Target, a Fic family protein from Bradyrhizobium: MSKQGSPFCFPEHIGAQATKLFEELKSNRFFEGLPVTEFAAKSAHFLSELNAIHAFREGNGRSQLSFFAMLAEHAGHPLDLERLNPDAMIASFDGDETDLALIIADLVTA

Starting binder, a 92-residue minibinder: QFIIESPDGTIVLTPERDGGVNPNVIRITRIDDDGDEEVDDFVFPFIESEDEFRFLFAAIPFIVEAPRESGSTDSIIRLLRRAVRRLRHLFQ

The two are predicted to dock like this:
């Protein structure tokens, strides 16, 4: 079974850094099956690194949050989107990584 | 476009933002074993910049390629439909 017909095409100004980060995510099996605390810590690190790539360009907070919500659900740790405040969550990507991990762990519904 | 092949069929993800008249749209085409096509357009109105849309489209294949799901076209489509609906509601 083939999973891919085209190469990924990130915006060119972040392409190499984003590609490396997503390949690391893939090598970590998309954080599948991790206990909540470990999932939260690894996710916070990933989001913090991804946000740093975007720091020189406007507005990837909504796309970043959208991807993370899908990743979390796929990893077995769906977020409580009814309690999640998008603006506050997006702002937390710029904050301390340890605080971000705590926020994520609180939002996981499992 | 991005192509996902499964034992029960094929899913094609087509971005409509580049050169299209429907900005922020990902077209999902499911082609089953009999060759029948089912087309859905998923609109992301909360993604207004081209860079954000290109990022999201390039990132989605990582999720659908993850090994946790069985890889059937039905399960992939259900995951994507649910995610888009919840995200549209989240951003209002």
């Amino acid at each position: 079974m083939s999973k891919q017909g085209s190469p990924f095409c990130f915006p060119e100004h972040i392409g190499a850094q984003a590609t490396k980060l997503f390949e690391e995510l893939k090598s970590n099996r998309f954080f599948e099956g991790l206990p909540v605390t470990e999932f939260a810590a690894k996710s916070a690190h990933f989001l913090s690194e991804l946000n740093a790539i975007h720091a020189f360009r406007e507005g990837n907070g909504r796309s970043q949050l959208s991807f993370f919500a899908m990743l979390a659900e796929h990893a077995g740790h769906p977020l409580d989107l009814e309690r999640l405040n998008p603006d506050a969550m997006i702002a937390s990507f710029d904050g301390d990584e340890t605080d971000l991990a705590l926020i994520i762990a609180d939002l996981v519904t499992a | 476009q991005f192509i996902i092949e499964s034992p029960d069929g094929t899913i094609v993800l087509t971005p409509e933002r580049d050169g299209g008249v429907n900005p922020n749209v990902i077209r999902i085409t499911r082609i089953d074993d009999d060759g029948d096509e089912e087309v859905d357009d998923f609109v992301f109105p909360f993604i207004e910049s081209e860079d954000e849309f290109r990022f999201l489209f390039a990132a989605i294949p990582f999720i659908v390629e993850a090994p946790r799901e069985s890889g059937s076209t039905d399960s992939i489509i259900r995951l994507l439909r649910r995610a888009v609906r919840r995200l549209r509601h989240l951003f209002q």

The site is a largely helical face of the target. The binder's first helix lies across a hydrophobic patch that includes the target's Phe10, Phe22, Phe30, Phe67 and Met70. The loop before that helix meets the target's Arg62 and Ser63, and the second helix runs past the target's Glu73, Leu81, Leu84 and Pro86. All structures and binding effects here are computed, and none is measured. Each mutant carries one mutation in the running best, initially the starting binder.

Next to the running best, the F62Y mutant is predicted to bind better. In the binder's first helix, Phe62 sits among the target's Phe8, Phe10, Phe22 and Phe30. Tyrosine keeps these contacts except Phe8 and adds a hydrogen bond to the target's Glu23, while the backbone of binder Phe46 gains one to the target's Arg62. The hydroxyl seems to exploit a polar partner at the rim of an aromatic pocket. F62Y is carried forward.

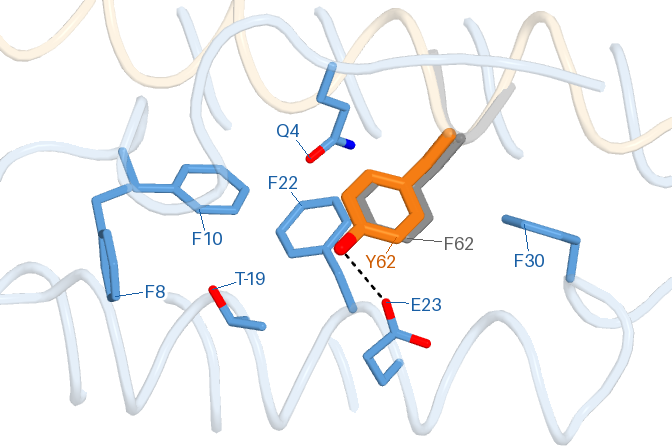
F62Y among the target's Phe10, Phe22, Glu23 and Phe30, with the old side chain gray, the new one orange and target residues blue. Each close-up shows one of several predicted models, with close polar atoms joined by dashes; the discussion ignores those that don't recur across predictions.

Once F55I is in the sequence, expected affinity is much lower. Phe55, in the first helix, reaches the target's Phe10, Phe22, Leu50, Ser63 and Gln64. Isoleucine retains only Ser63 and otherwise meets the target's Pro11, Ile14 and Asn60. The shorter, branched side chain apparently cannot fill the hydrophobic space that the ring occupies. Phe55 stays.

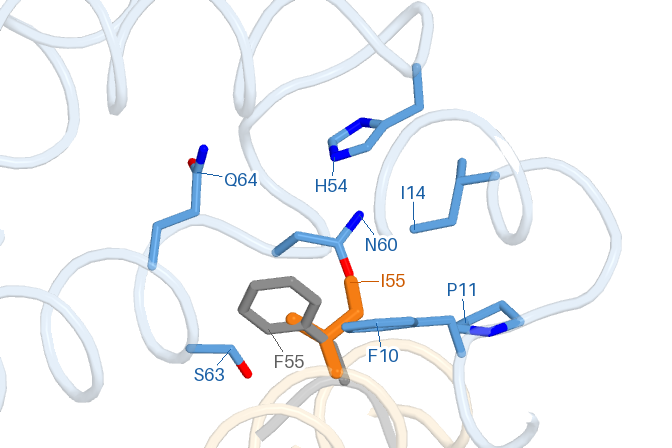
F55I with the target's Phe10, Pro11, Ile14, Asn60 and Ser63.

F46M is predicted to impair binding severely. Both residues at this loop position form a backbone hydrogen bond to the target's Arg62, so the direct contact does not explain the drop. Nearby, binder Glu52 loses its hydrogen bonds to the target's Ser63. The ring may help shape this part of the binder in a way that flexible methionine cannot. The mutation is dropped.

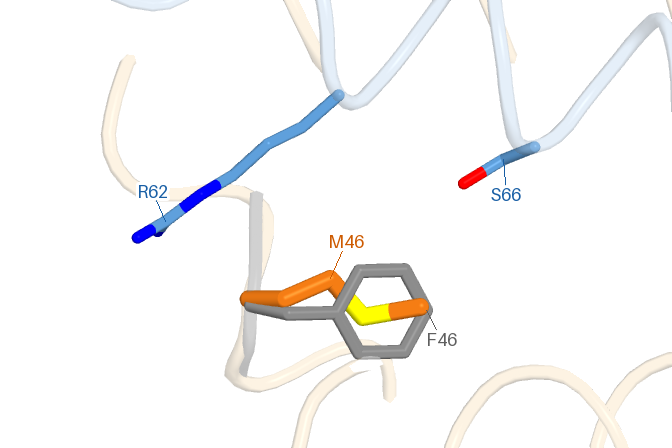
F46M beside the target's Arg62 and Ser66.

The computed outcome of R82E for engagement of the target is a loss. Arg82, on the second helix, forms a salt bridge with the target's Glu73. Glutamate hardly reaches that residue and brings a like charge to it. Losing the ion pair is the likely cost, and Arg82 is retained.

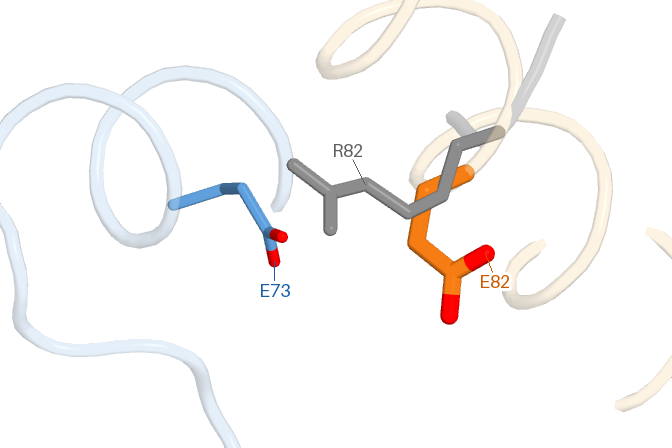
R82E opposite the target's Glu73.

Owing to A59I, the modelled complex weakens greatly. Ala59, in the first helix, rests against the target's Phe22 and Phe67. Isoleucine touches both and adds the target's Phe10, but binder Ile47 and Asp51 lose contacts with the target's Ser63 and Pro11, respectively. Extra bulk in a snug spot probably disturbs how the helix sits, even though the chemistry is suitably nonpolar. The running best is unchanged.

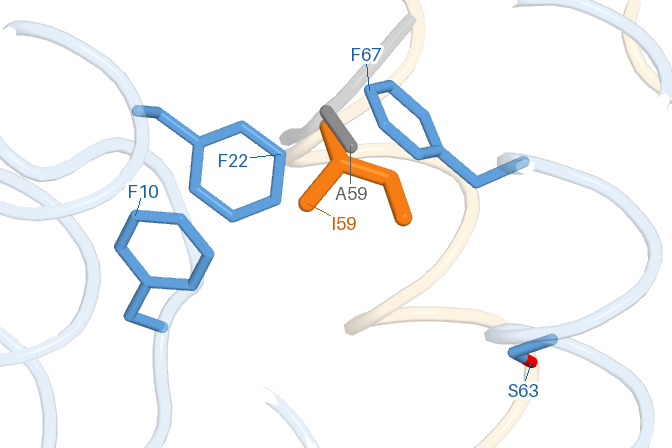
A59I against the target's Phe10, Phe22 and Phe67.

Mutant E52D behaves in the prediction as a compromised binder. Glu52, early in the first helix, hydrogen-bonds to the target's His54 and to both the side chain and backbone of its Ser63. Aspartate merely touches the target's Asn60. The charge is the same, so the missing methylene, and the reach it provides, is the likely difference. Glu52 is kept.

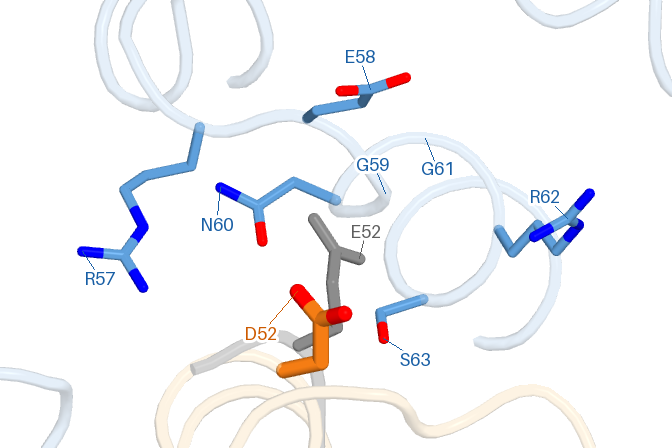
E52D near the target's Gly59, Asn60, Arg62 and Ser63.

Next to the running best, the A58R mutant is predicted to bind far worse. Ala58 brings the first helix close to the target's Cys9 and Phe10. Arginine keeps only Phe10, and other contacts slip, including binder Ile63 with the target's Met70. A long, charged side chain appears to fit poorly against this nonpolar stretch. A58R is set aside.

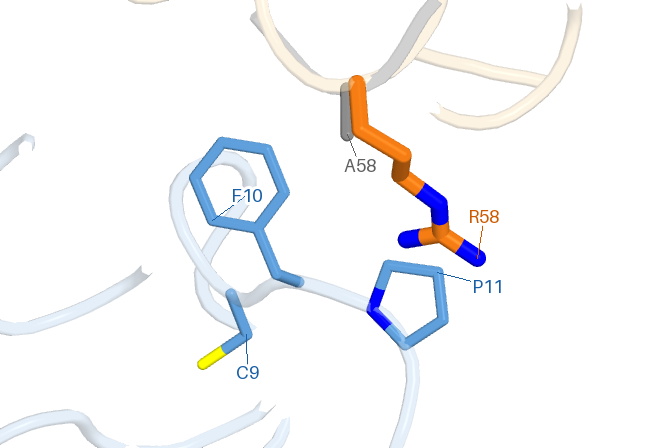
A58R beside the target's Cys9, Phe10 and Pro11.

Once A59D is in the sequence, predicted affinity falls sharply. The mutant cannot be placed reliably on the target, so its contacts are unknown. Replacing alanine here would bury a carboxylate against the target's Phe22 and Phe67, which offer no compensation for the water it must shed. Together with A59I, this suggests that the position needs to be both small and nonpolar. Ala59 remains.

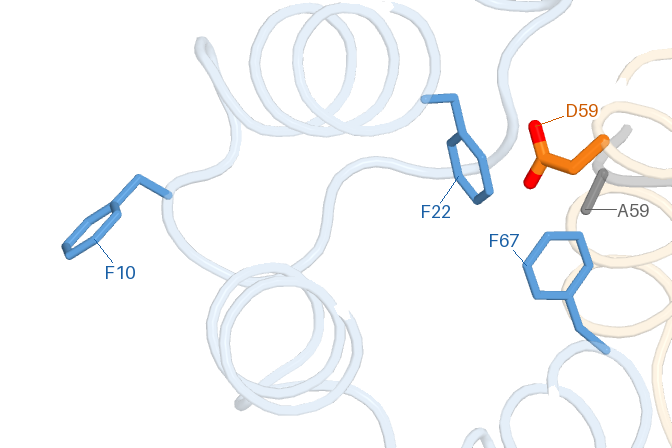
A59D with the target's Phe10, Phe22 and Phe67.

L90F is expected to impair binding heavily. Leu90, near the end of the second helix, nestles against the target's Leu65, Leu84 and Pro86. Phenylalanine keeps them all and adds the target's Leu81, while binder Leu56 loses the target's Ser66. These changes hardly account for so large a drop, though the rigid ring may fit less comfortably than leucine. The mutation is not kept.

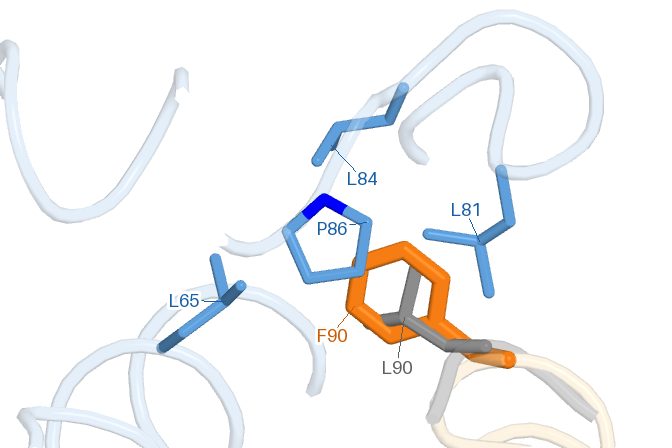
L90F among the target's Leu65, Leu81, Leu84 and Pro86.

The predicted outcome of I3E is a loss of engagement. Ile3, on the binder's first strand, only grazes the target's Ser2 and Lys3. Glutamate gains a backbone-to-backbone hydrogen bond with that lysine, but binder Ile47 loses the target's Arg62, and binder Glu52 loses a hydrogen bond to the target's Ser63. Glutamate is less suited to strands than isoleucine, so the effect may pass through the fold. Ile3 stays.

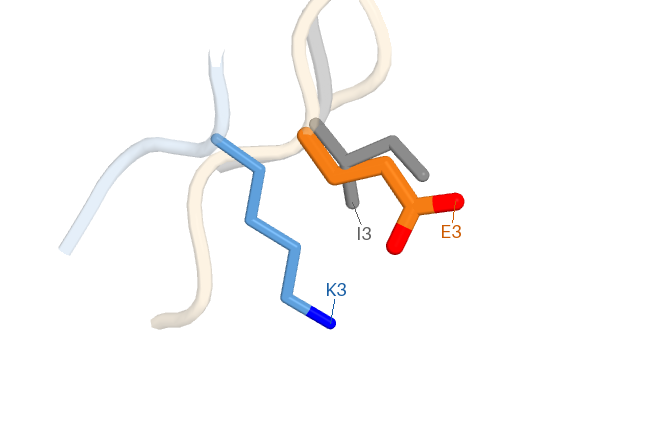
I3E next to the target's Lys3.

Owing to E52T, the complex is predicted to weaken drastically, and no dependable bound arrangement emerges. Threonine is shorter than glutamate, uncharged and less favorable in a helix, and it is unlikely to reproduce the hydrogen bonds to the target's His54 and Ser63. As with E52D, reach seems to matter, and losing the carboxylate may add to the cost. The running best keeps Glu52.

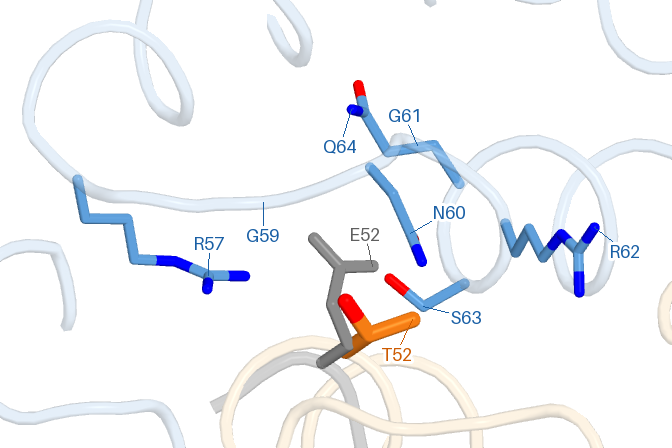
E52T laid onto the earlier design's pose, near the target's Asn60, Arg62 and Ser63.

Mutant I63L behaves in the model as an improved binder. Ile63, late in the first helix, contacts the target's Phe67, Met70, Leu71 and His74. Leucine holds all of these and also reaches the target's Phe30. Elsewhere, binder Phe44 meets the target's Met70 and binder Arg68 pairs with the target's Glu32, although some contacts with the target's His74 and Leu65 lapse. Leucine has the same volume but branches farther from the backbone, which probably suits both the pocket and the helix. I63L joins F62Y in the running best.

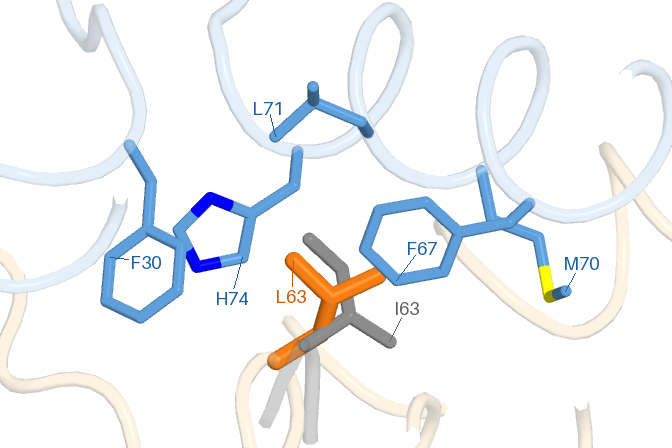
I63L among the target's Phe30, Phe67, Met70, Leu71 and His74.

Next to the running best, the E69D mutant is computed to bind worse. Glu69, in the loop after the first helix, only brushes the target's Glu32, and aspartate has no lasting contact. The salt bridge from neighboring binder Arg68 to that same glutamate disappears, so the shorter residue may alter the loop's shape. E69D is discarded.

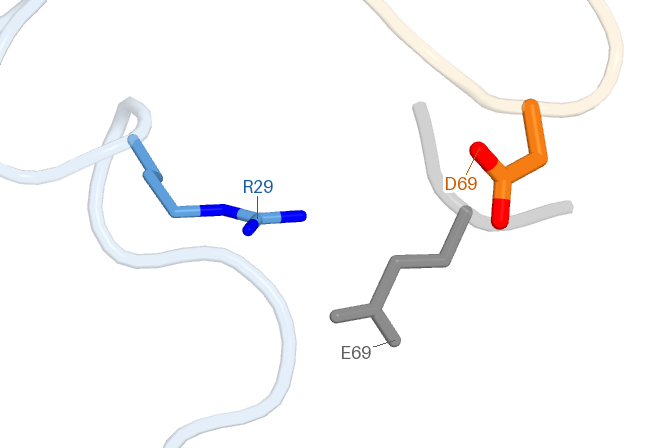
E69D near the target's Arg29.

Once A83M is in the sequence, modelled affinity is lower. Ala83, on the second helix, lies against the target's Met70 and Glu73. Methionine keeps only Met70, and the binder shifts on the target, losing the contact between its Phe44 and that same residue. There seems to be too little room for a long side chain in the original arrangement. Ala83 is retained.

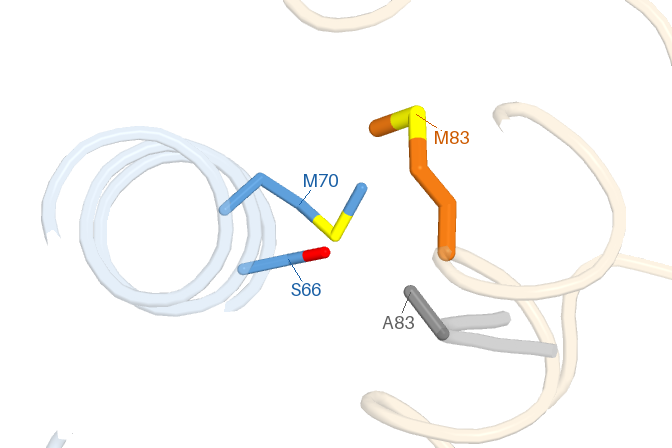
A83M by the target's Ser66 and Met70, with the old binder laid onto the new pose.

L63F is predicted to impair binding greatly. Phenylalanine touches the same target residues as leucine: Phe30, Phe67, Met70, Leu71 and His74. However, binder Phe44 loses the target's Met70, and binder Ile47 loses the target's Arg62 and Ser63. The ring probably overfills a pocket that accepts isoleucine and fits leucine better, disturbing the interface farther away. Leu63 stays.

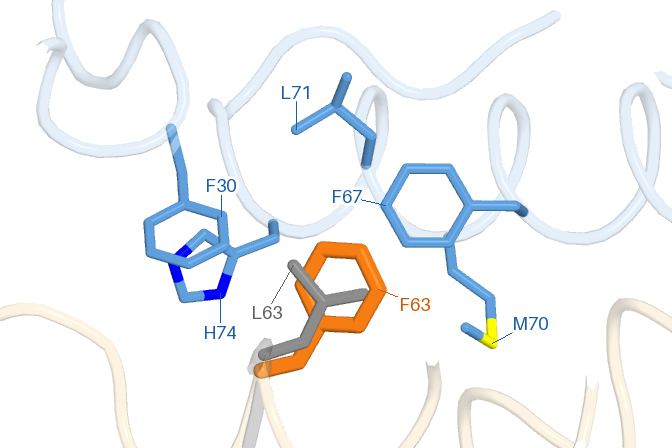
L63F with the target's Phe30, Phe67, Met70, Leu71 and His74.

The expected outcome of F46N for engagement of the target is a large loss. In the running best, Phe46 both leans on the target's Arg62 and hydrogen-bonds to it through the backbone. Asparagine keeps only the hydrogen bond. Binder Glu48 and Glu52 form salt bridges to that arginine, but binder Phe44 and Ile47 lose their hydrophobic contacts with the target. As with F46M, the backbone bond survives, suggesting that the ring itself supports this loop. The mutation is dropped.

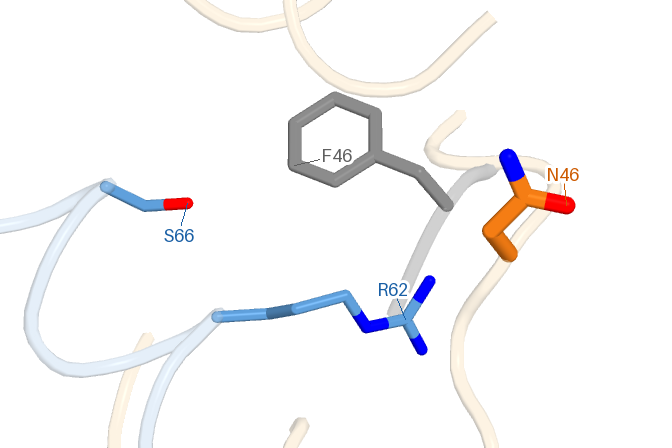
F46N beside the target's Arg62 and Ser66.

Owing to R82I, the computed complex weakens. Isoleucine makes no stable target contact, so the salt bridge to the target's Glu73 is gone, and binder Leu79 also loses touch with that residue. A neutral replacement and the acidic one in R82E both cost something, which points to the value of the ion pair itself. Arg82 remains.

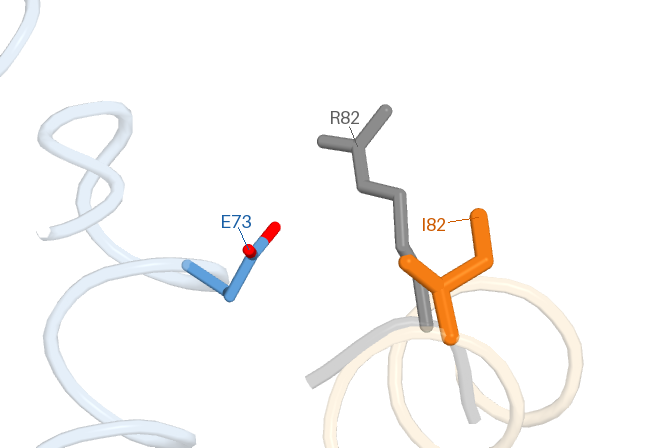
R82I opposite the target's Glu73.

Mutant V84E behaves in the prediction as a weaker binder. Val84, on the second helix, touches the target's Met70, whereas glutamate finds no consistent partner. Binder Phe44 also loses that methionine. A charge probably disrupts the nonpolar cluster around it, and V84E is not carried forward.

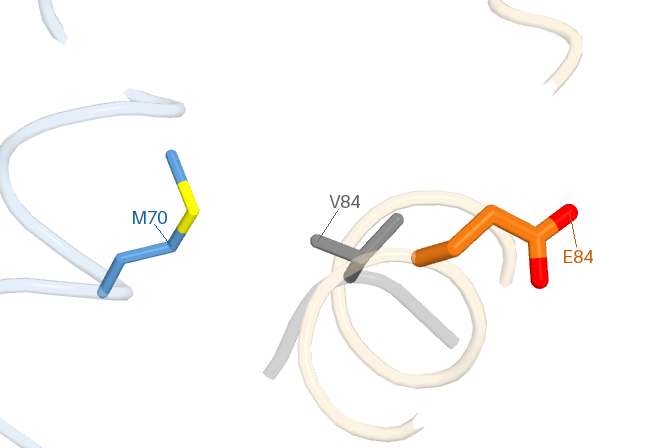
V84E near the target's Met70.

Next to the running best, the R54E mutant is predicted to bind better. Arg54, in the first helix, lies against the target's Pro11 and forms a salt bridge with its Glu12. Glutamate gives up the bridge and only skims the proline. Binder Asp51 also loses its salt bridge to the target's Arg57, while binder Glu52 trades a hydrogen bond to the target's Ser63 for contact with its Asn60. These contacts do not explain the gain. R54E is carried forward.

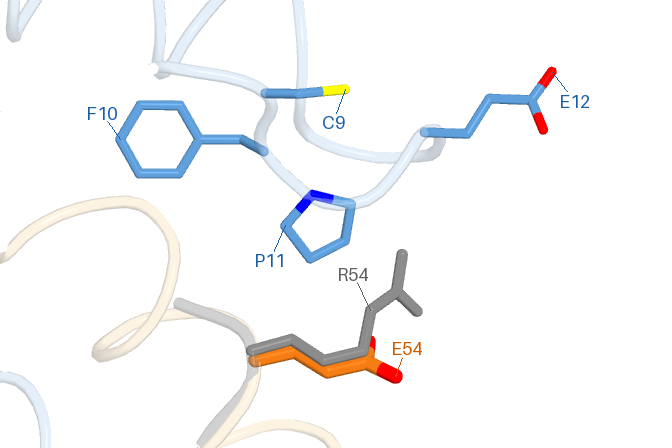
R54E beside the target's Cys9, Phe10, Pro11 and Glu12.

The best design overall combines F62Y, I63L and R54E. It is predicted to bind far better than the starting binder, with a confidently modelled interface.

Final binder: QFIIESPDGTIVLTPERDGGVNPNVIRITRIDDDGDEEVDDFVFPFIESEDEFEFLFAAIPYLVEAPRESGSTDSIIRLLRRAVRRLRHLFQ

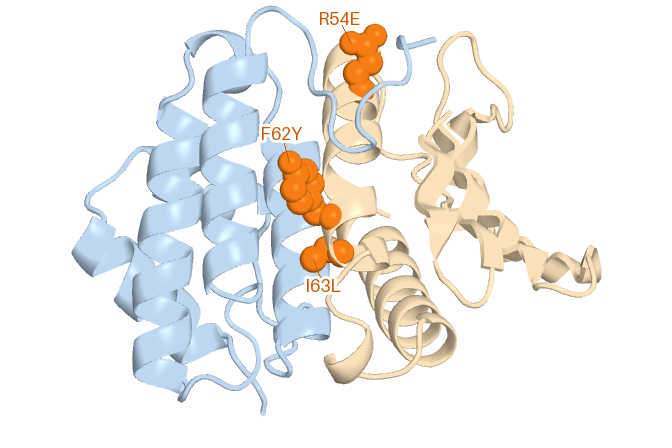
The whole final complex, with the target pale blue, the binder pale orange and side chains that differ from the start as orange spheres.

The predictions favor a first helix closely fitted to the target's hydrophobic patch. Binder position 55 wants an aromatic ring reaching the target's Phe10, Phe22 and Leu50, with small alanines at 58 and 59. Tyrosine suits position 62, where it meets both the target's aromatic rings and its Glu23. At 63, leucine fits between the target's Phe30, Phe67 and Met70 better than isoleucine or phenylalanine.

Around this core, the predictions favor phenylalanine at binder position 46 beside the target's Arg62, a full-length glutamate at 52 by the target's Ser63, and arginine at 82 facing the target's Glu73. The second helix does best with alanine at 83, valine at 84 and leucine at 90. Glutamate at 54 and 69 and isoleucine at 3 are also preferred, for less clear reasons.

The changes to avoid, by these predictions, are extra bulk at snug positions, charges against the hydrophobic patch, and shortening of the side chain at 52. An added contact is no guarantee of a gain, since larger residues at 59 and 90 touch more of the target yet are predicted to bind far worse.